The target was 4-oxalocrotonate tautomerase from Nitrobacteraceae.

Target sequence: MPHVIVKLYSGRSDEQKKLLANEITKTIMATLGSKEDAISVGIEDVEPTEWSERVHKPDVLGKPETIYKRPGG

Starting binder sequence: MITITESRTRRRTDKDGNTYGSVTARGVDEDGNTIDGTATAEAPPGEQPPRIIIVLPPNDPDISDAALIAFAILLLRMVLKMFQ

All structures and outcomes below were predicted computationally, and none was checked by experiment.

## Mutant 1

Pro50His/Ile54Trp changed a strand of the starting binder, the first baseline. Pro50 had paired its backbone with target His3, and Ile54 with target Ile5 and Lys7 while touching Val4. For binding to the target, the mutations were predicted to be detrimental. The pairing survived, but Trp54 lay against target Val6 and Ile24, where its bulk may have fitted poorly.

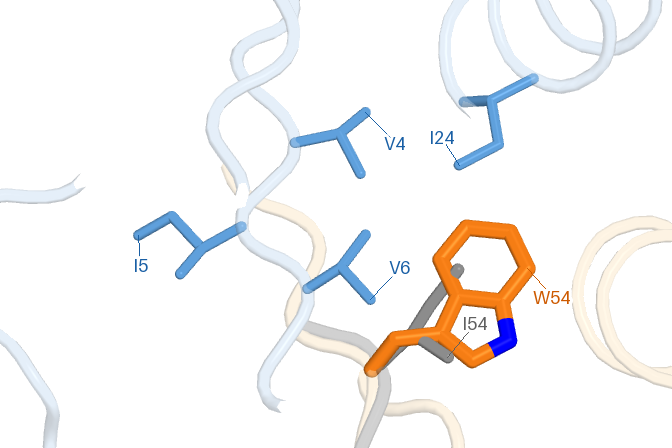
Ile54Trp near target Val4, Ile5, Val6 and Ile24, with the old side chain gray, the new one orange and target residues blue. Dashes in these pictures mark polar contacts in a single prediction; a bond that most other predictions lack is treated as absent in the text.

## Mutant 2

Val55Lys/Ala72Ile replaced a valine resting on target Trp51 and Val55 and an alanine grazing target Leu20. On this prediction, binding would be about the same. Lys55 moved to target Lys7 and Ile72 settled against target Leu20, so one hydrophobic gain perhaps offset a loss.

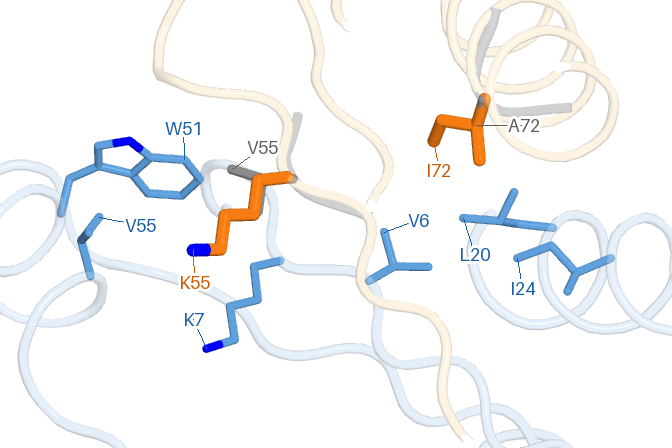
Val55Lys/Ala72Ile with target Lys7, Leu20, Trp51 and Val55.

## Mutant 3

Ile52Leu/Asp65Pro altered an isoleucine that touched target Val4 and paired with His3 and Ile5, and an aspartate salt-bridged to target Arg12. Predicted engagement of the target persisted essentially unchanged. Leu52 kept those contacts, while Pro65 only leaned on target Gln16, suggesting that the salt bridge was dispensable.

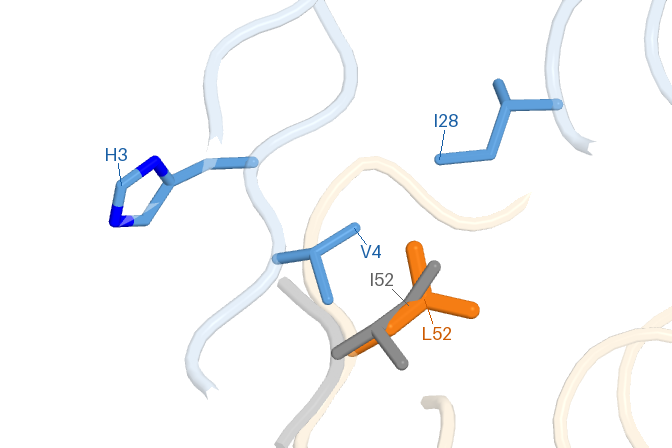
Ile52Leu beside target His3, Val4 and Ile28.

## Mutant 4

Ile54Tyr/Leu68Gln replaced side chains lying against target Val4 and Arg12, respectively. The pair was computed to be detrimental to binding. Gln68 hydrogen-bonded to target Arg12, but the binder shifted and Tyr54 lost its backbone pairing, only brushing target Ile5. That disruption was a plausible cause.

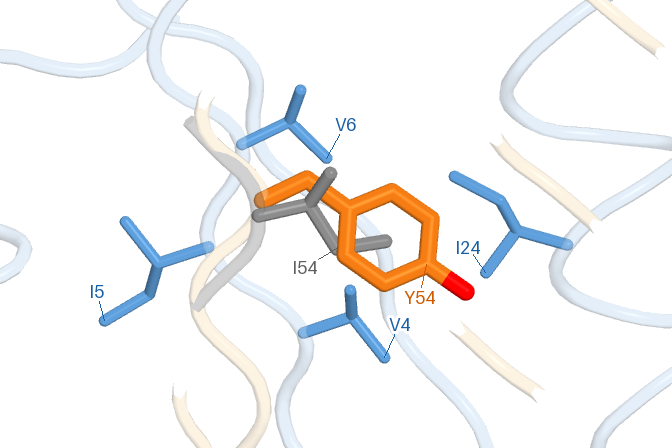
Ile54Tyr with target Val4, Ile5, Val6 and Ile24.

## Mutant 5

Ile52His/Ile54Phe exchanged both isoleucines that contacted target Val4. As modelled, this would make binding little different. The binder repositioned, with His52 on target Val60 and Phe54 on target Ile5 and Pro58. Binder Arg51 and Ile53 now paired with target His3, possibly compensating for the backbone bonds lost.

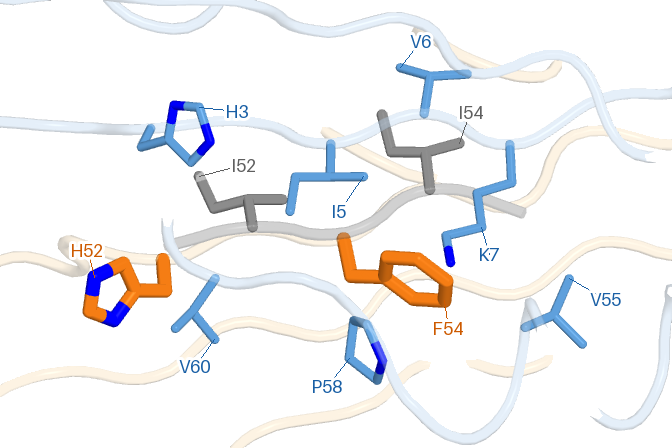
Ile52His/Ile54Phe with target His3, Ile5, Pro58 and Val60.

## Mutant 6

Pro49Asp/Asn59Ala changed two loop residues: Pro49 had touched target Leu32, and Asn59 had hydrogen-bonded to target Arg12. Modelled engagement held roughly steady. Asp49 met target Met1 and Pro2, bonding to the Met1 backbone, while Ala59 made no lasting contact. Either the old contacts mattered little or the new ones balanced them.

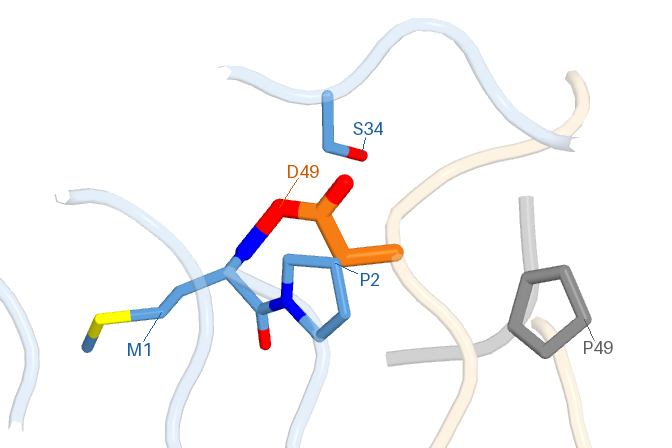
Pro49Asp near target Met1, Pro2 and Ser34, with the old binder laid onto the new pose.

## Mutant 7

Ile54Val/Asp65Thr shortened the side chain on target Val4 and removed the charge facing target Arg12. For predicted binding, the combination was neutral. Val54 stayed paired and touched target Val6, and Thr65 hydrogen-bonded to target Arg12 and Gln16. A smaller branched residue and a hydroxyl apparently made adequate substitutes.

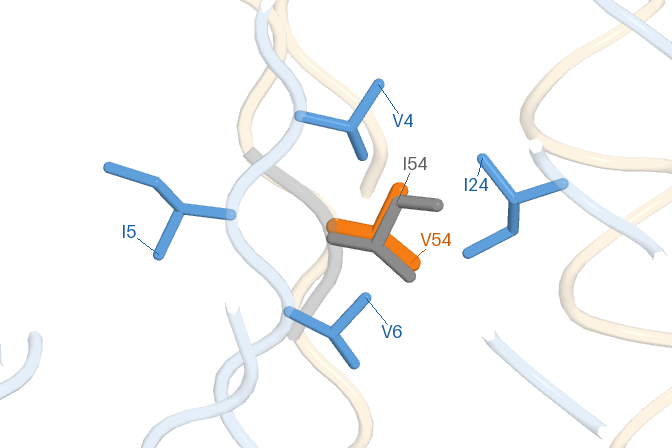
Ile54Val with target Val4, Ile5, Val6 and Ile24.

## Mutant 8

Pro50Asp/Pro57Arg replaced two strand prolines, one paired with target His3 and the other against target Trp51. On this prediction, the mutations would make binding stronger, and they entered the baseline. Both contacts remained, leaving the gain unexplained by contacts alone. Removing prolines, which restrict the backbone and lack an amide hydrogen, may have favored a regular strand, but neither mutation was tested separately.

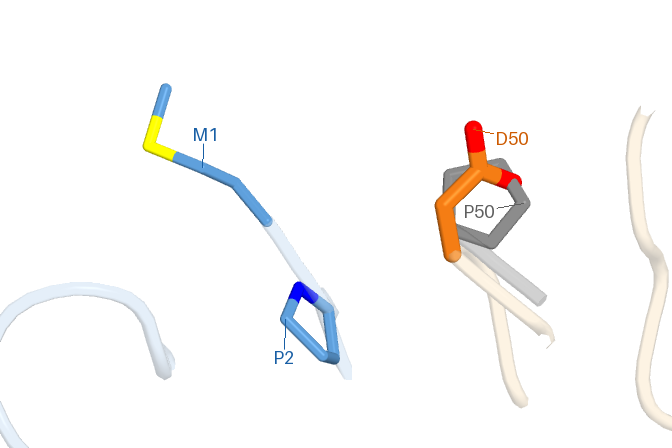
Pro50Asp near target Met1 and Pro2.

## Mutant 9

Ile53Phe/Leu80Gln changed a strand residue skimming target Ile5 and a helix residue seated on target Thr31 and Leu32. Predicted engagement waned sharply. Phe53 pressed on target Ile5 and Gln80 hydrogen-bonded to target Thr31, but both Gln80 and binder Pro49 were now off target Leu32. Losing that hydrophobic cover probably contributed.

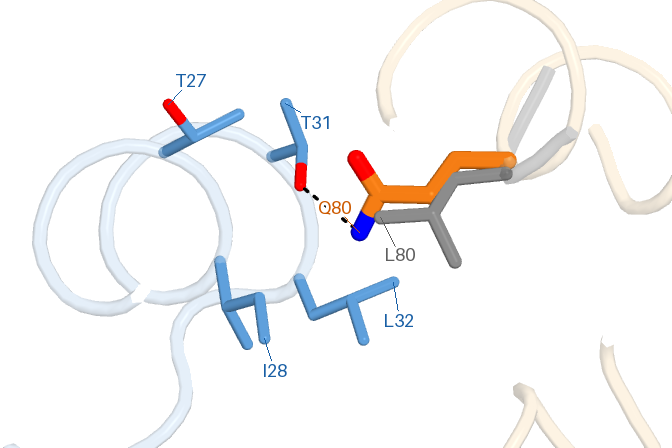
Leu80Gln facing target Thr27, Ile28, Thr31 and Leu32.

## Mutant 10

Ile54Tyr/Ile73Thr replaced one isoleucine on target Val4 and another on target Glu23 and Ile24. For binding, this was predicted to be strongly detrimental. Tyr54 stayed paired and touched target Val4, Val6 and Ile24, while Thr73 reached only target Thr27. Crowding by the ring and a thinner hydrophobic face on the binder helix could both have mattered.

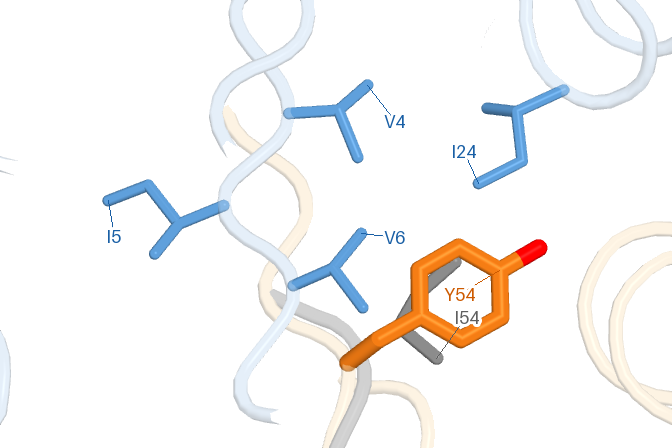
Ile54Tyr among target Val4, Ile5, Val6 and Ile24.

## Mutant 11

Ile52Ser/Gln84Ala trimmed a residue on target Val4 and the terminal glutamine, which scarcely reached target Thr31 and Leu32. Binding was expected to be weaker. Ser52 kept its pairing and the Val4 contact, Ala84 had no steady partner, and binder Leu56 left target Leu8. Serine likely buried too little nonpolar surface.

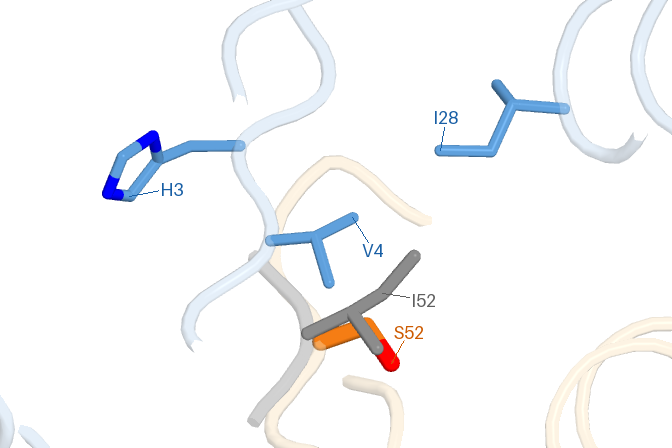
Ile52Ser beside target His3, Val4 and Ile28.

## Mutant 12

Val55Ala/Met78Leu altered the valine on target Trp51 and Val55 and a methionine without stable target contact. Computed engagement persisted much as before. Ala55 retained only target Trp51, and Leu78 stayed uninvolved. The valine's extra contact seemed to have contributed little.

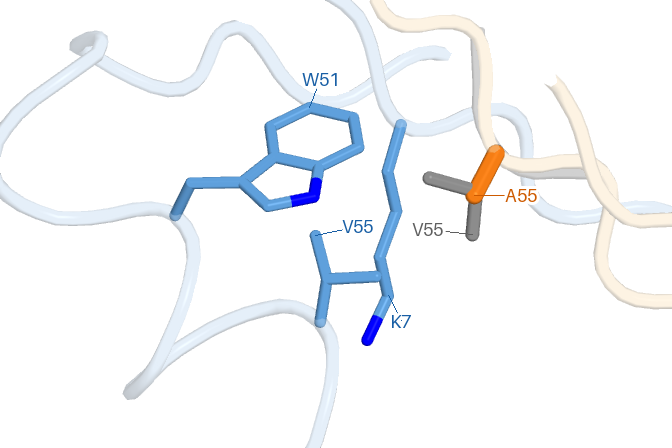
Binder Val55Ala with target Lys7, Trp51 and Val55.

## Mutant 13

Arg57Lys/Ala72Glu changed the arginine on target Trp51 and the alanine just reaching target Leu20. The pair was detrimental to predicted binding. Lys57 kept its contact, whereas Glu72 lay against target Leu20 and Ile24, and binder Ile73 lost target Ile24. A carboxylate on this hydrophobic patch was the likelier cause, though it was not isolated.

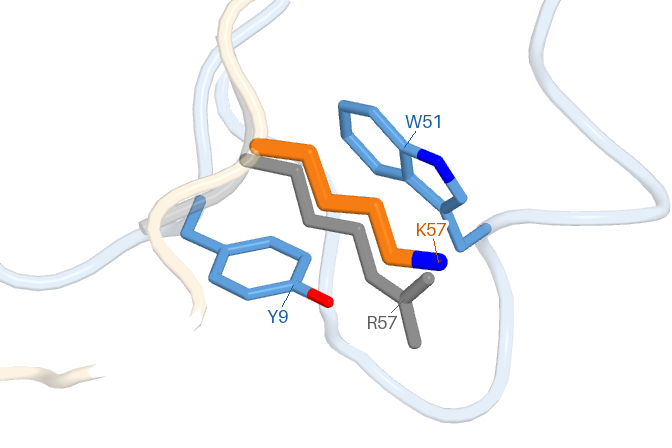
Arg57Lys near target Tyr9 and Trp51.

## Mutant 14

Gln48Phe/Asp65Ser replaced a glutamine bonded to the target Leu32 backbone and the aspartate engaging target Arg12 and Gln16. On this prediction, binding would hardly differ. Phe48 touched target Leu32 without the hydrogen bond, and Ser65 bonded to both of the aspartate's partners. Again, charge at binder position 65 appeared unnecessary.

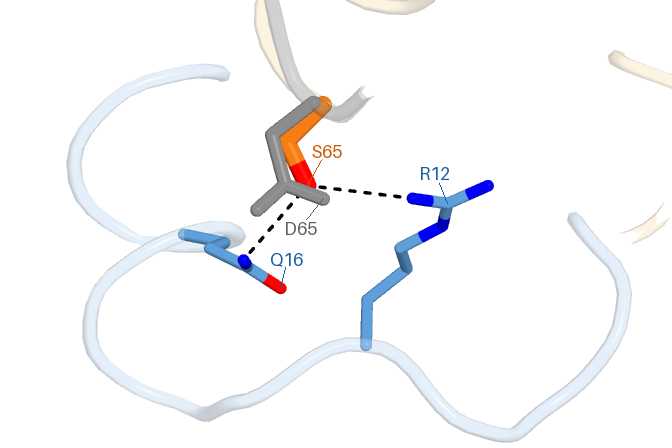
Asp65Ser with target Arg12 and Gln16.

## Mutant 15

Ile53Leu/Leu80Glu changed the residue grazing target Ile5 and the leucine on target Thr31 and Leu32. Modelled engagement waned. Leu53 contacted target Ile5 and Lys7, while Glu80 kept both neighbors and hydrogen-bonded to target Thr31. As with glutamine, that bond seemingly could not repay placing a polar group beside target Leu32.

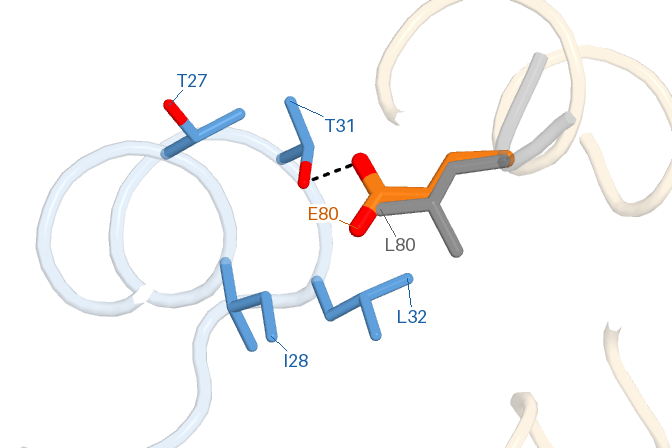
Leu80Glu facing target Thr27, Ile28, Thr31 and Leu32.

## Mutant 16

Thr38Ser/Val55Leu altered a threonine without steady target contact and the valine on target Trp51 and Val55. For binding, the mutations were predicted to be beneficial, and both joined the baseline. Ser38 remained off the interface, while Leu55 kept both partners and added target Lys7. Its longer hydrophobic reach was a plausible reason, although Ser38 could have acted indirectly.

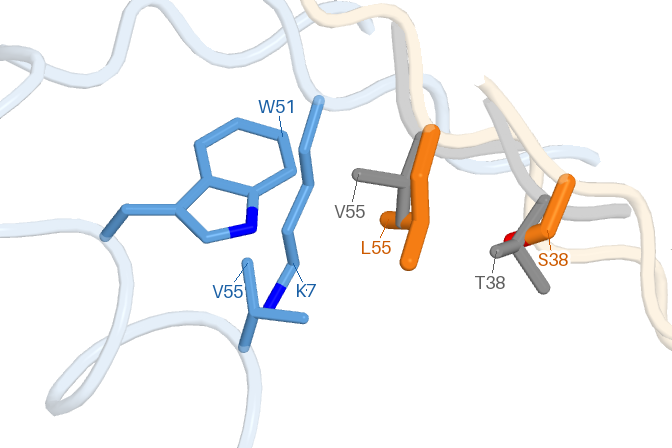
Binder Thr38Ser/Val55Leu with target Lys7, Trp51 and Val55.

## Mutant 17

Ile53Arg/Ile63Phe replaced one isoleucine brushing target Ile5 and another whose backbone bonded to target Arg12. As computed, this would leave binding about the same. Phe63 kept the backbone bond. Arg53 formed a salt bridge with target Asp59 and bonded to the target Val55 backbone, but repulsion from nearby target Lys7 may have cancelled those gains.

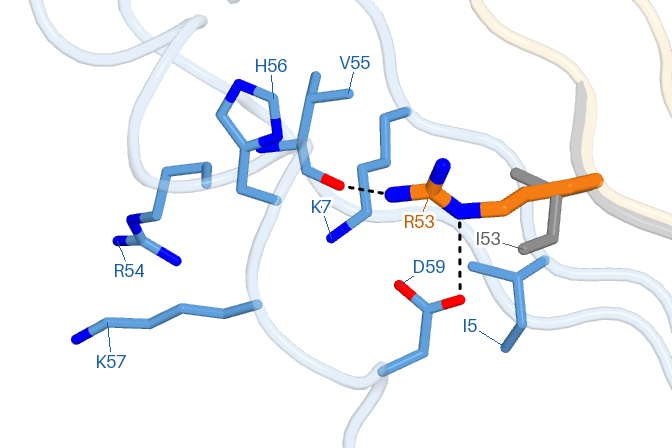
Ile53Arg with target Ile5, Lys7, Val55 and Asp59.

## Mutant 18

Ile53Arg/Asp62Arg again replaced the isoleucine near target Ile5, along with a loop aspartate lacking stable target contact. Predicted engagement persisted largely unchanged. Arg62 found no partner, and Arg53 again bridged to target Asp59 close to target Lys7, consistent with the same trade-off.

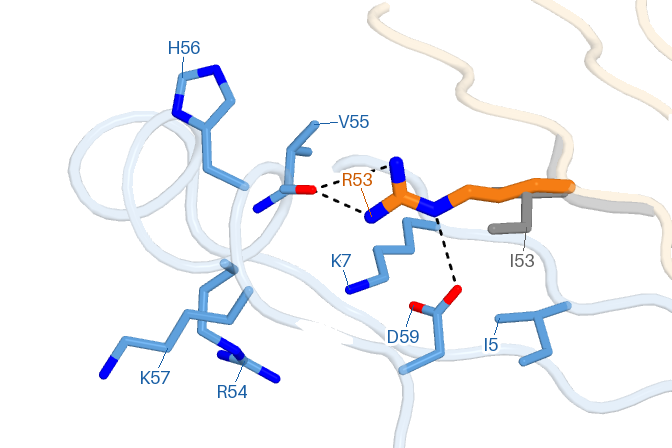
Ile53Arg near target Lys7, Val55 and Asp59.

## Final design

The best design was mutant 16, carrying Thr38Ser/Pro50Asp/Val55Leu/Pro57Arg. Its predicted binding was far better than that of the starting binder, and its interface was modelled with confidence.

Final binder sequence: MITITESRTRRRTDKDGNTYGSVTARGVDEDGNTIDGSATAEAPPGEQPDRIIILLRPNDPDISDAALIAFAILLLRMVLKMFQ

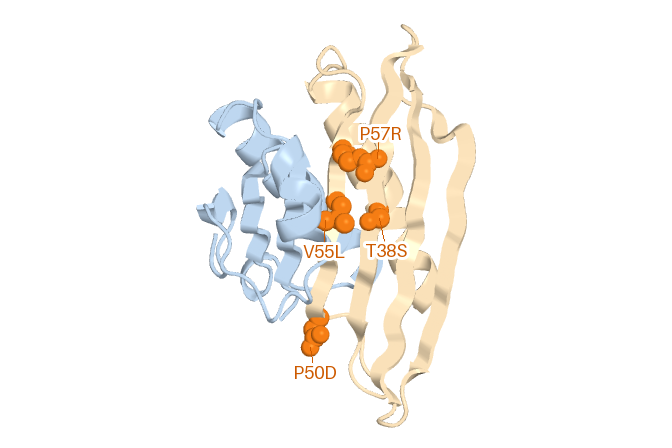
The final complex, with the target pale blue, the binder pale orange and side chains that differ from the start as orange spheres.

## What the predictions favored

The predictions favored a binder strand whose backbone at positions 50, 52, 54 and 56 paired with target His3, Ile5 and Lys7. Medium aliphatic side chains suited it: isoleucine or leucine at 52, isoleucine or valine at 54, and leucine at 55 spanning target Lys7, Trp51 and Val55. Binder Asp50 and Arg57 together were preferred over prolines.

They also favored a hydrophobic helix face, with binder Ile69, Ile73, Leu76 and Leu80 covering the target helix from Leu19 to Leu32. Polar contacts were more forgiving: binder position 65, beside target Arg12, accepted serine, threonine or proline, and a new salt bridge from position 53 brought no net gain.

The changes to avoid, each inferred from double mutants, were polar or charged residues at binder positions 72, 73 and 80, serine at 52, and tryptophan or tyrosine at 54. Phenylalanine at 54 was tolerated alongside His52, in a rearranged complex. Overall, preserving strand pairing and hydrophobic fit served predicted binding better than adding side-chain hydrogen bonds.